Reshaping a minibinder against a CBS domain protein

The target is a CBS domain-containing protein from Endozoicomonadaceae, possibly one domain of a longer chain. Its site is a mostly helical surface mixing hydrophobic and charged side chains.

The target sequence: MNAHIQVRDYLLYDPPVIYGHTPLSEATELLCRHHLTGLPVVDEHKKLIGFLSEQDCIQKLLGSSYHCDFDVLASDVMRKEVLTASPSESIITLAESMQNNKPKIYPVVEDGRLIGVIGRTQILTALREQLKARQVPV

The starting binder, 91 residues long: DRPGETPEEQRERHRRWLLAMIKDLQEDFPRDQRPARLLLDFLLGRRPEPGESPEERRARQRRAVEDYEERVADNRRDYREDLAVLRALAQ

Folding the sequences together gives this model.
Amino acid sequence: MNAHIQVRDYLLYDPPVIYGHTPLSEATELLCRHHLTGLPVVDEHKKLIGFLSEQDCIQKLLGSSYHCDFDVLASDVMRKEVLTASPSESIITLAESMQNNKPKIYPVVEDGRLIGVIGRTQILTALREQLKARQVPV
Amino acid sequence: DRPGETPEEQRERHRRWLLAMIKDLQEDFPRDQRPARLLLDFLLGRRPEPGESPEERRARQRRAVEDYEERVADNRRDYREDLAVLRALAQ
Repeated sequence: MNAHIQVRDYLLYDPPVIYGHTPLSEATELLCRHHLTGLPVVDEHKKLIGFLSEQDCIQKLLGSSYHCDFDVLASDVMRKEVLTASPSESIITLAESMQNNKPKIYPVVEDGRLIGVIGRTQILTALREQLKARQVPV
Repeated sequence: DRPGETPEEQRERHRRWLLAMIKDLQEDFPRDQRPARLLLDFLLGRRPEPGESPEERRARQRRAVEDYEERVADNRRDYREDLAVLRALAQ
């Protein structure tokens, strides 16, 4: 494997994002519309402030239906400590670190600003292209 | 690459993490369908919105089912493709 393939070459740029003040119902609708398991949460300057998973959204919504109506925001549910990747990081090294209950999707951050996400889909795209490169025609 | 690792040791390390990714993928796939089903059940059980006719409610519910079925189909296709790539790399 070529260990010099960088995250920037395969990340999903400009993903859908959620703001801390986004109502949870709106965040859940966004996750459903894009068929996503989670989304980064940013502030008005596009700085990463958290990560919101679909499972956490649904779990909270189901709980709310049993208690009372109240406004729940993404910031009330999001995880605030988020493992991230840098755009210059080796994609192979990142893939190797995804073992042992590590995140399945990483926000990609440069100078605190969210520039994209990378997960299994992007990593496997990179690995597939490496496989094709080993089959060089004469 | 790790310091002091022979080429044979490196190939075996890479093979082990590829096999671990296959195992993770196989374990994740059925687990990943549960949130989609819970969301479908939630949307189907929602009360009618203000001013929503019975026909509008049925249309909203049909779209929820169609979105769920599309999501499951996409997930299954992606799973098969990912598994094939990982197996090819691990050989």

Every structure and binding outcome here is computed, not measured. Each step modifies the reference, the best design so far. Substitutions are always in the binder, and the residues they touch are the target's.

The first step puts methionine in place of Asp28, glycine in place of Asp74 and leucine in place of Asp82. Asp28 forms salt bridges with Lys104 and Arg120, Asp74 grazes His35, and Asp82 rests on Leu124. For this binder, the trio is predicted to hinder binding. No reliable pose emerges, so lost charge pairing and a glycine-loosened helix are only suspects.

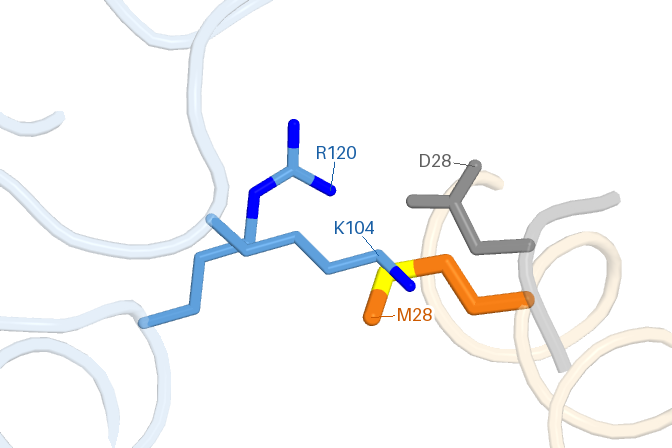
Methionine in place of Asp28, with the old side chain gray, the new one orange, and target residues Lys104 and Arg120 blue. These views use one predicted model apiece and draw its polar contacts as dashes; the discussion ignores those that don't recur across predictions.

Next come asparagine in place of Asp74, by His35, and glutamine in place of Asp82, on Leu124. The prediction flags little change in affinity, so the reference stands. Both contacts persist, and Gln82 adds a hydrogen bond to Thr121. Neither position seems to need its charge.

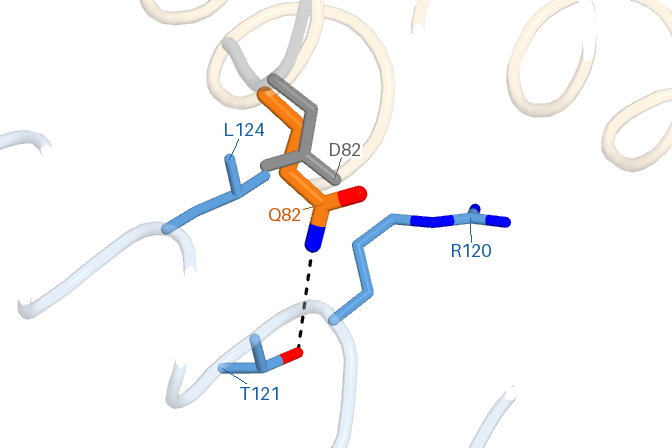
Glutamine in place of Asp82, near the target's Arg120, Thr121 and Leu124.

Now try asparagine in place of Pro35, which lies against Ile58. Incorporating it is expected to boost affinity greatly, and this becomes the reference. Asn35 keeps Ile58, reaches Glu54 and hydrogen-bonds to Gln55. Its amide probably suits this polar rim, and removing proline may also relax the first helix.

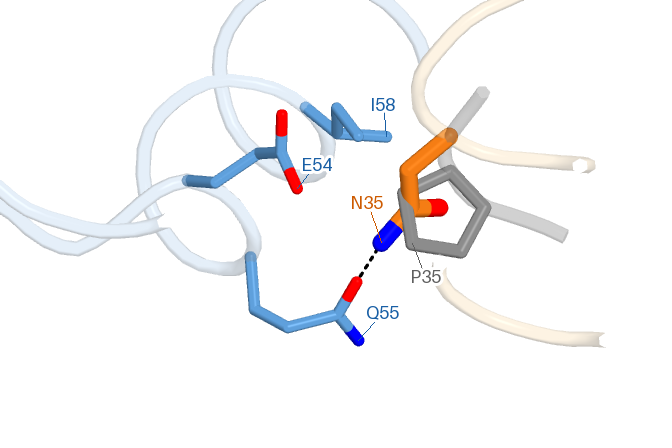
Asparagine in place of Pro35, near the target's Glu54, Gln55 and Ile58.

Consider phenylalanine in place of Trp17, with glutamate in place of both Leu39 and Asp67. Trp17 touches Ala95, Glu96, Gln99 and Leu127; Leu39 nestles among Thr28, Cys32, Glu54 and Ile58; Asp67 meets Arg33. The set badly hurts predicted binding. Phe17 loses Leu127 and tryptophan's hydrogen bonds, and Glu67 finds no steady partner. Glu39 brings negative charge beside Glu54, a plausible source of repulsion.

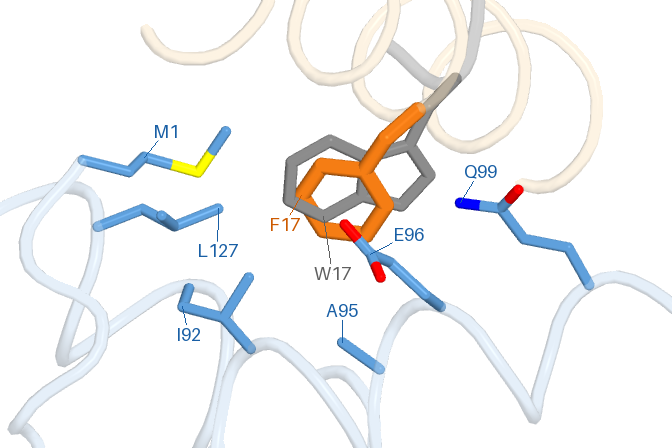
Phenylalanine in place of Trp17, near the target's Ala95, Glu96, Gln99 and Leu127.

Leucine then goes in place of both Arg63, near the like-charged Arg33, and Arg71, which touches His35, hydrogen-bonds to Leu36's backbone and pairs with Glu54. The computation places this level with the reference, which stays. Leu63 leans on Arg33, while Leu71 keeps only His35. Relieved repulsion may offset the lost salt bridge.

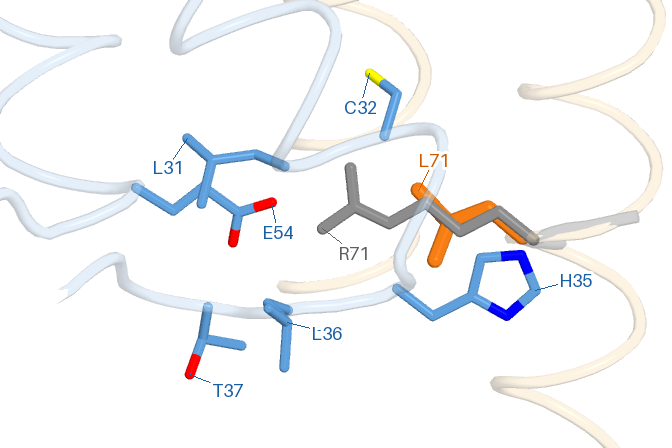
Leucine in place of Arg71, near the target's His35, Leu36 and Glu54.

Another step puts phenylalanine in place of Asp32, close to the like-charged Glu54, and glutamate in place of Arg76, which has no steady partner. For this binder, the pair is modelled as binding-neutral and is not kept. Phe32 settles against Thr37 and Glu76 stays unengaged, suggesting that both positions are tolerant.

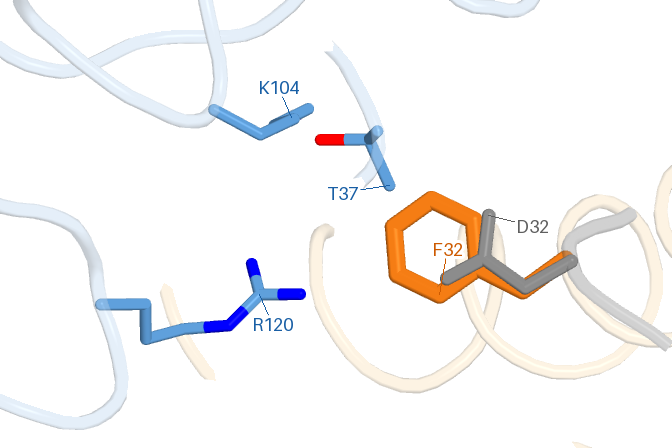
Phenylalanine in place of Asp32, near the target's Thr37, Lys104 and Arg120.

Take histidine in place of Ala20, beside Gln99, and arginine in place of Leu39, among Thr28, Cys32, Glu54 and Ile58. The prediction flags a large affinity loss. His20 still meets Gln99, but Arg39 retains only Cys32, and the binder's Asp28 loses its bridge to Lys104. Position 39 may dislike charge of either sign, although His20 could contribute.

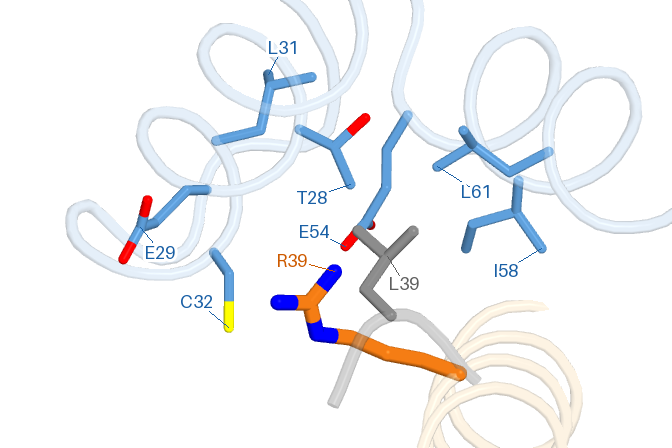
Arginine in place of Leu39, near the target's Thr28, Cys32, Glu54 and Ile58.

Next are leucine in place of Trp17, threonine in place of Arg31 and aspartate in place of Leu38. The old residues lie by the Ala95 patch, Lys104 and Leu62, respectively. Incorporating these is expected to leave affinity about the same, so the reference holds. Leu17 still covers Ala95, Glu96 and Gln99, while Thr31 and Asp38 only skim the target. Tryptophan appears replaceable, at least in this company.

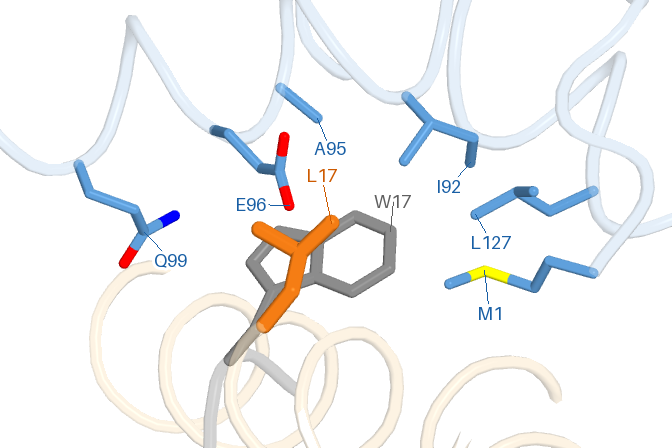
Leucine in place of Trp17, near the target's Ala95, Glu96, Gln99 and Leu127.

Consider valine in place of Asp78, which has no steady partner, and phenylalanine in place of Asp82, on Leu124. Together they help predicted binding and become the reference. Val78 brushes Thr121 and Leu124, while Phe82 spreads across Arg120, Ile123, Leu124 and Leu127. A ring likely suits this greasy patch better than a carboxylate, though neither substitution is tested alone.

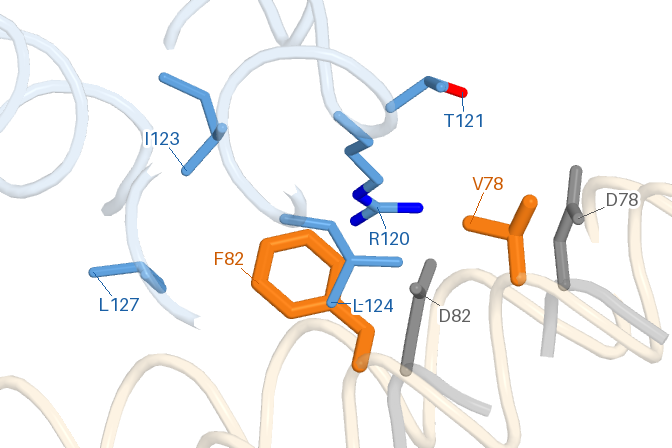
Phenylalanine in place of Asp82 and valine in place of Asp78, near the target's Arg120, Ile123, Leu124 and Leu127.

Now glutamate goes in place of Leu39, still among Thr28, Cys32, Glu54 and Ile58, and glutamine in place of Leu43, on Thr28 and Glu29. The computation places this far below the reference. Glu39 lets go of Glu54 and Ile58, and Gln43 only grazes Ser25 and Thr28. Lost hydrophobic packing is the likely cost.

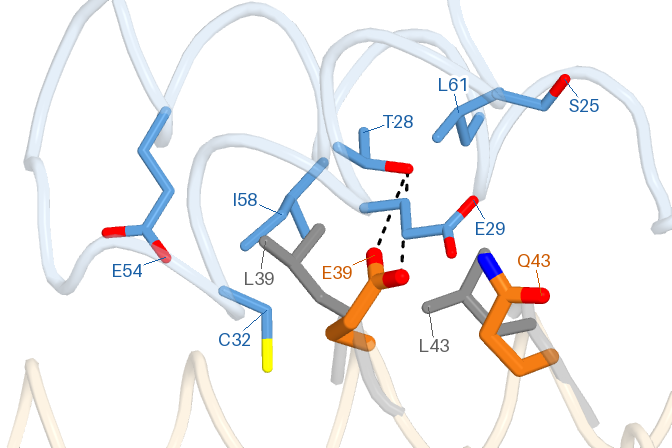
Glutamate in place of Leu39 and glutamine in place of Leu43, near the target's Thr28, Cys32 and Ile58.

The following step puts glutamate in place of Leu25, tyrosine in place of Phe42 and aspartate in place of Glu70. Leu25 grazes Arg120, Phe42 rests on Ser25, Thr28 and Leu61, and Glu70 skims His35. For this binder, the set is predicted to help binding, and it becomes the reference. Tyr42 and Asp70 keep their predecessors' contacts, while Glu25 forms a salt bridge with Arg120. That pairing is a plausible but unisolated cause.

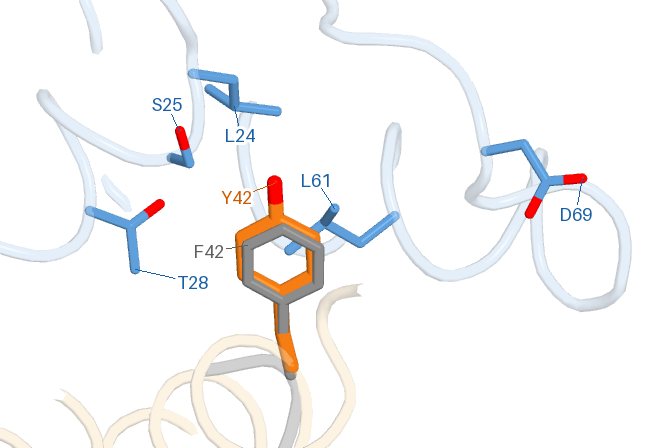
Tyrosine in place of Phe42, near the target's Ser25, Thr28 and Leu61.

Try histidine in place of Leu43, on Thr28 and Glu29. The prediction flags no real affinity change, and leucine stays. His43 touches Ser25 and Glu29 and hydrogen-bonds to Thr28, which the binder's Tyr42 releases. Position 43 can evidently accept some polarity.

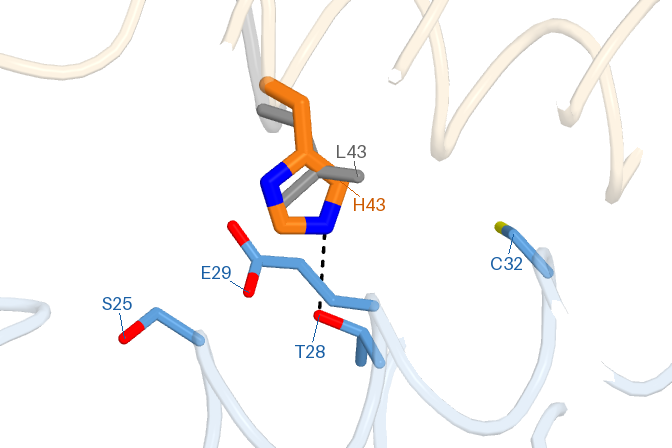
Histidine in place of Leu43, near the target's Ser25, Thr28 and Glu29.

Then comes glutamine in place of Asp24, which pairs with Lys104. Incorporating it is not expected to alter affinity, so the reference remains. Gln24 merely brushes Asn100 and Lys104. This salt bridge seems dispensable, perhaps because the binder's Asp28 also reaches that lysine.

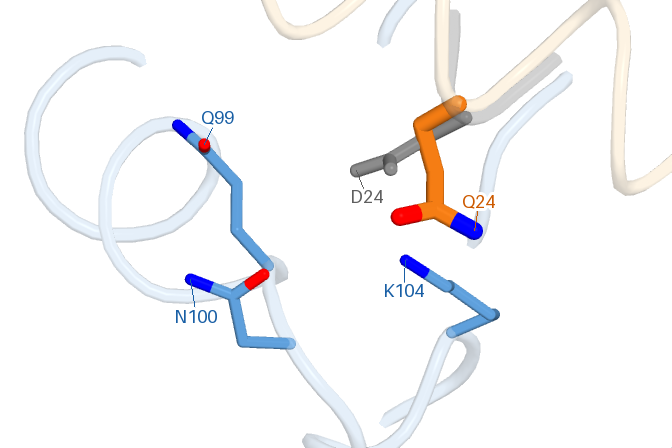
Glutamine in place of Asp24, near the target's Gln99, Asn100 and Lys104.

Consider phenylalanine in place of Trp17, leucine in place of Glu25 and lysine in place of Arg60. Trp17 now spans Met1, Ile92, Ala95, Glu96 and Gln99, Glu25 pairs with Arg120, and Arg60 grazes Glu29. The combination hurts predicted binding. The pose shifts: Phe17 keeps only Ile92 and Glu96, Leu25 touches Arg120 without a salt bridge, and Lys60 still grazes Glu29. Reduced coverage and lost charge pairing could both matter.

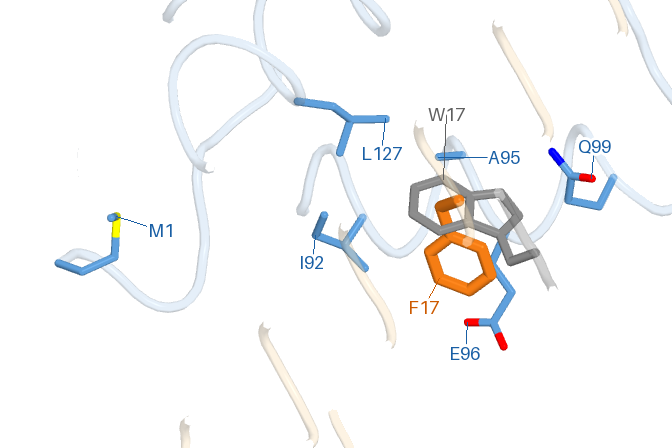
Phenylalanine in place of Trp17, near the target's Met1, Ile92, Ala95, Glu96 and Gln99.

Next, proline goes in place of Asn35, on Glu54 and Ile58, and aspartate in place of both Val78, on Arg120, and Phe82, on Arg120, Ile123 and Leu124. The computation places this return to starting residues far below the reference. Pro35 keeps only Ile58, Asp78 disengages, and Asp82 holds Leu124 and pairs with Arg128. That new bridge apparently cannot replace the lost packing.

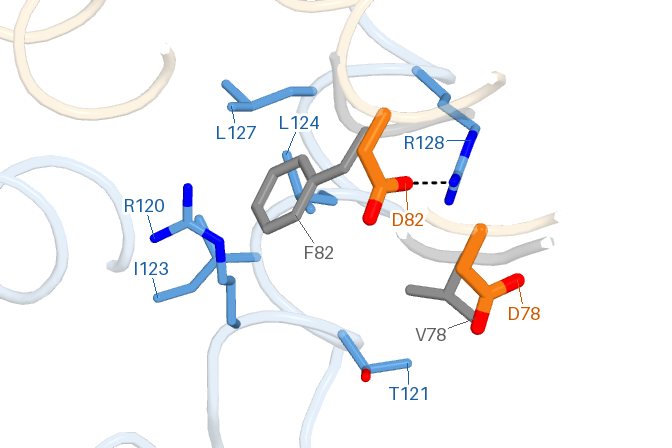
Aspartate in place of both Phe82 and Val78, near the target's Arg120, Ile123, Leu124 and Arg128.

Take tryptophan in place of Leu38, which grazes Ile58, and tyrosine in place of Asp67, which touches Cys32 and pairs with Arg33. For this binder, they are predicted to hinder binding. Trp38 reaches Ile58 and Leu62, and Tyr67 covers Glu29, Cys32 and Arg33. However, the Arg33 salt bridge disappears, as does the one between the binder's Arg46 and the target's Glu29, perhaps outweighing the added packing.

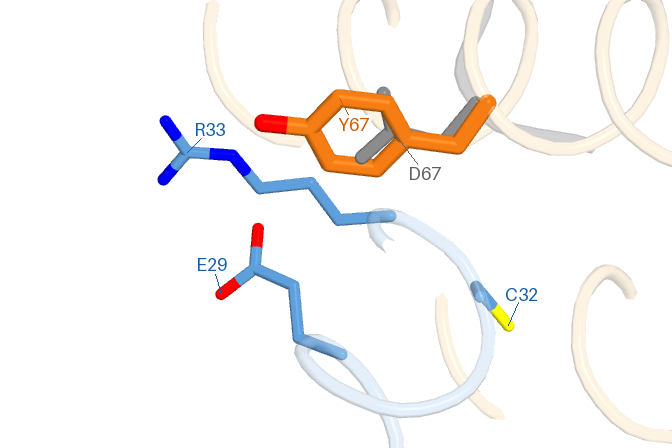
Tyrosine in place of Asp67, near the target's Glu29, Cys32 and Arg33.

The best design carries Glu25, Asn35, Tyr42, Asp70, Val78 and Phe82. It has a confidently modelled interface and is predicted to bind far better than the start.

Its sequence: DRPGETPEEQRERHRRWLLAMIKDEQEDFPRDQRNARLLLDYLLGRRPEPGESPEERRARQRRAVEDYEDRVADNRRVYREFLAVLRALAQ

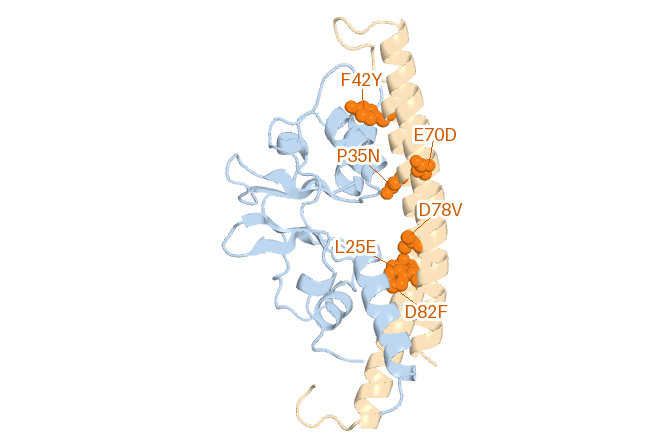
The final complex, with the target pale blue, the binder pale orange and side chains that differ from the start as orange spheres.

For this target, the predictions favor asparagine at binder position 35, the only gain traced to a single substitution, and leucine at 39, against the target's Cys32 and Ile58. They favor valine at 78 together with phenylalanine at 82, on the surface around the target's Arg120 and Leu124. Less certainly, they favor acidic residues at binder positions 25, 28 and 67, facing the target's Arg120, Lys104 and Arg33, and tryptophan or leucine at 17. Binder positions 24 and 43 allow some latitude.

The predictions argue against proline at 35 and charge at 39, though the charged variants always come with other substitutions. Phenylalanine at 17 and bulky rings at 38 and 67 together also look unpromising, with the same caveat.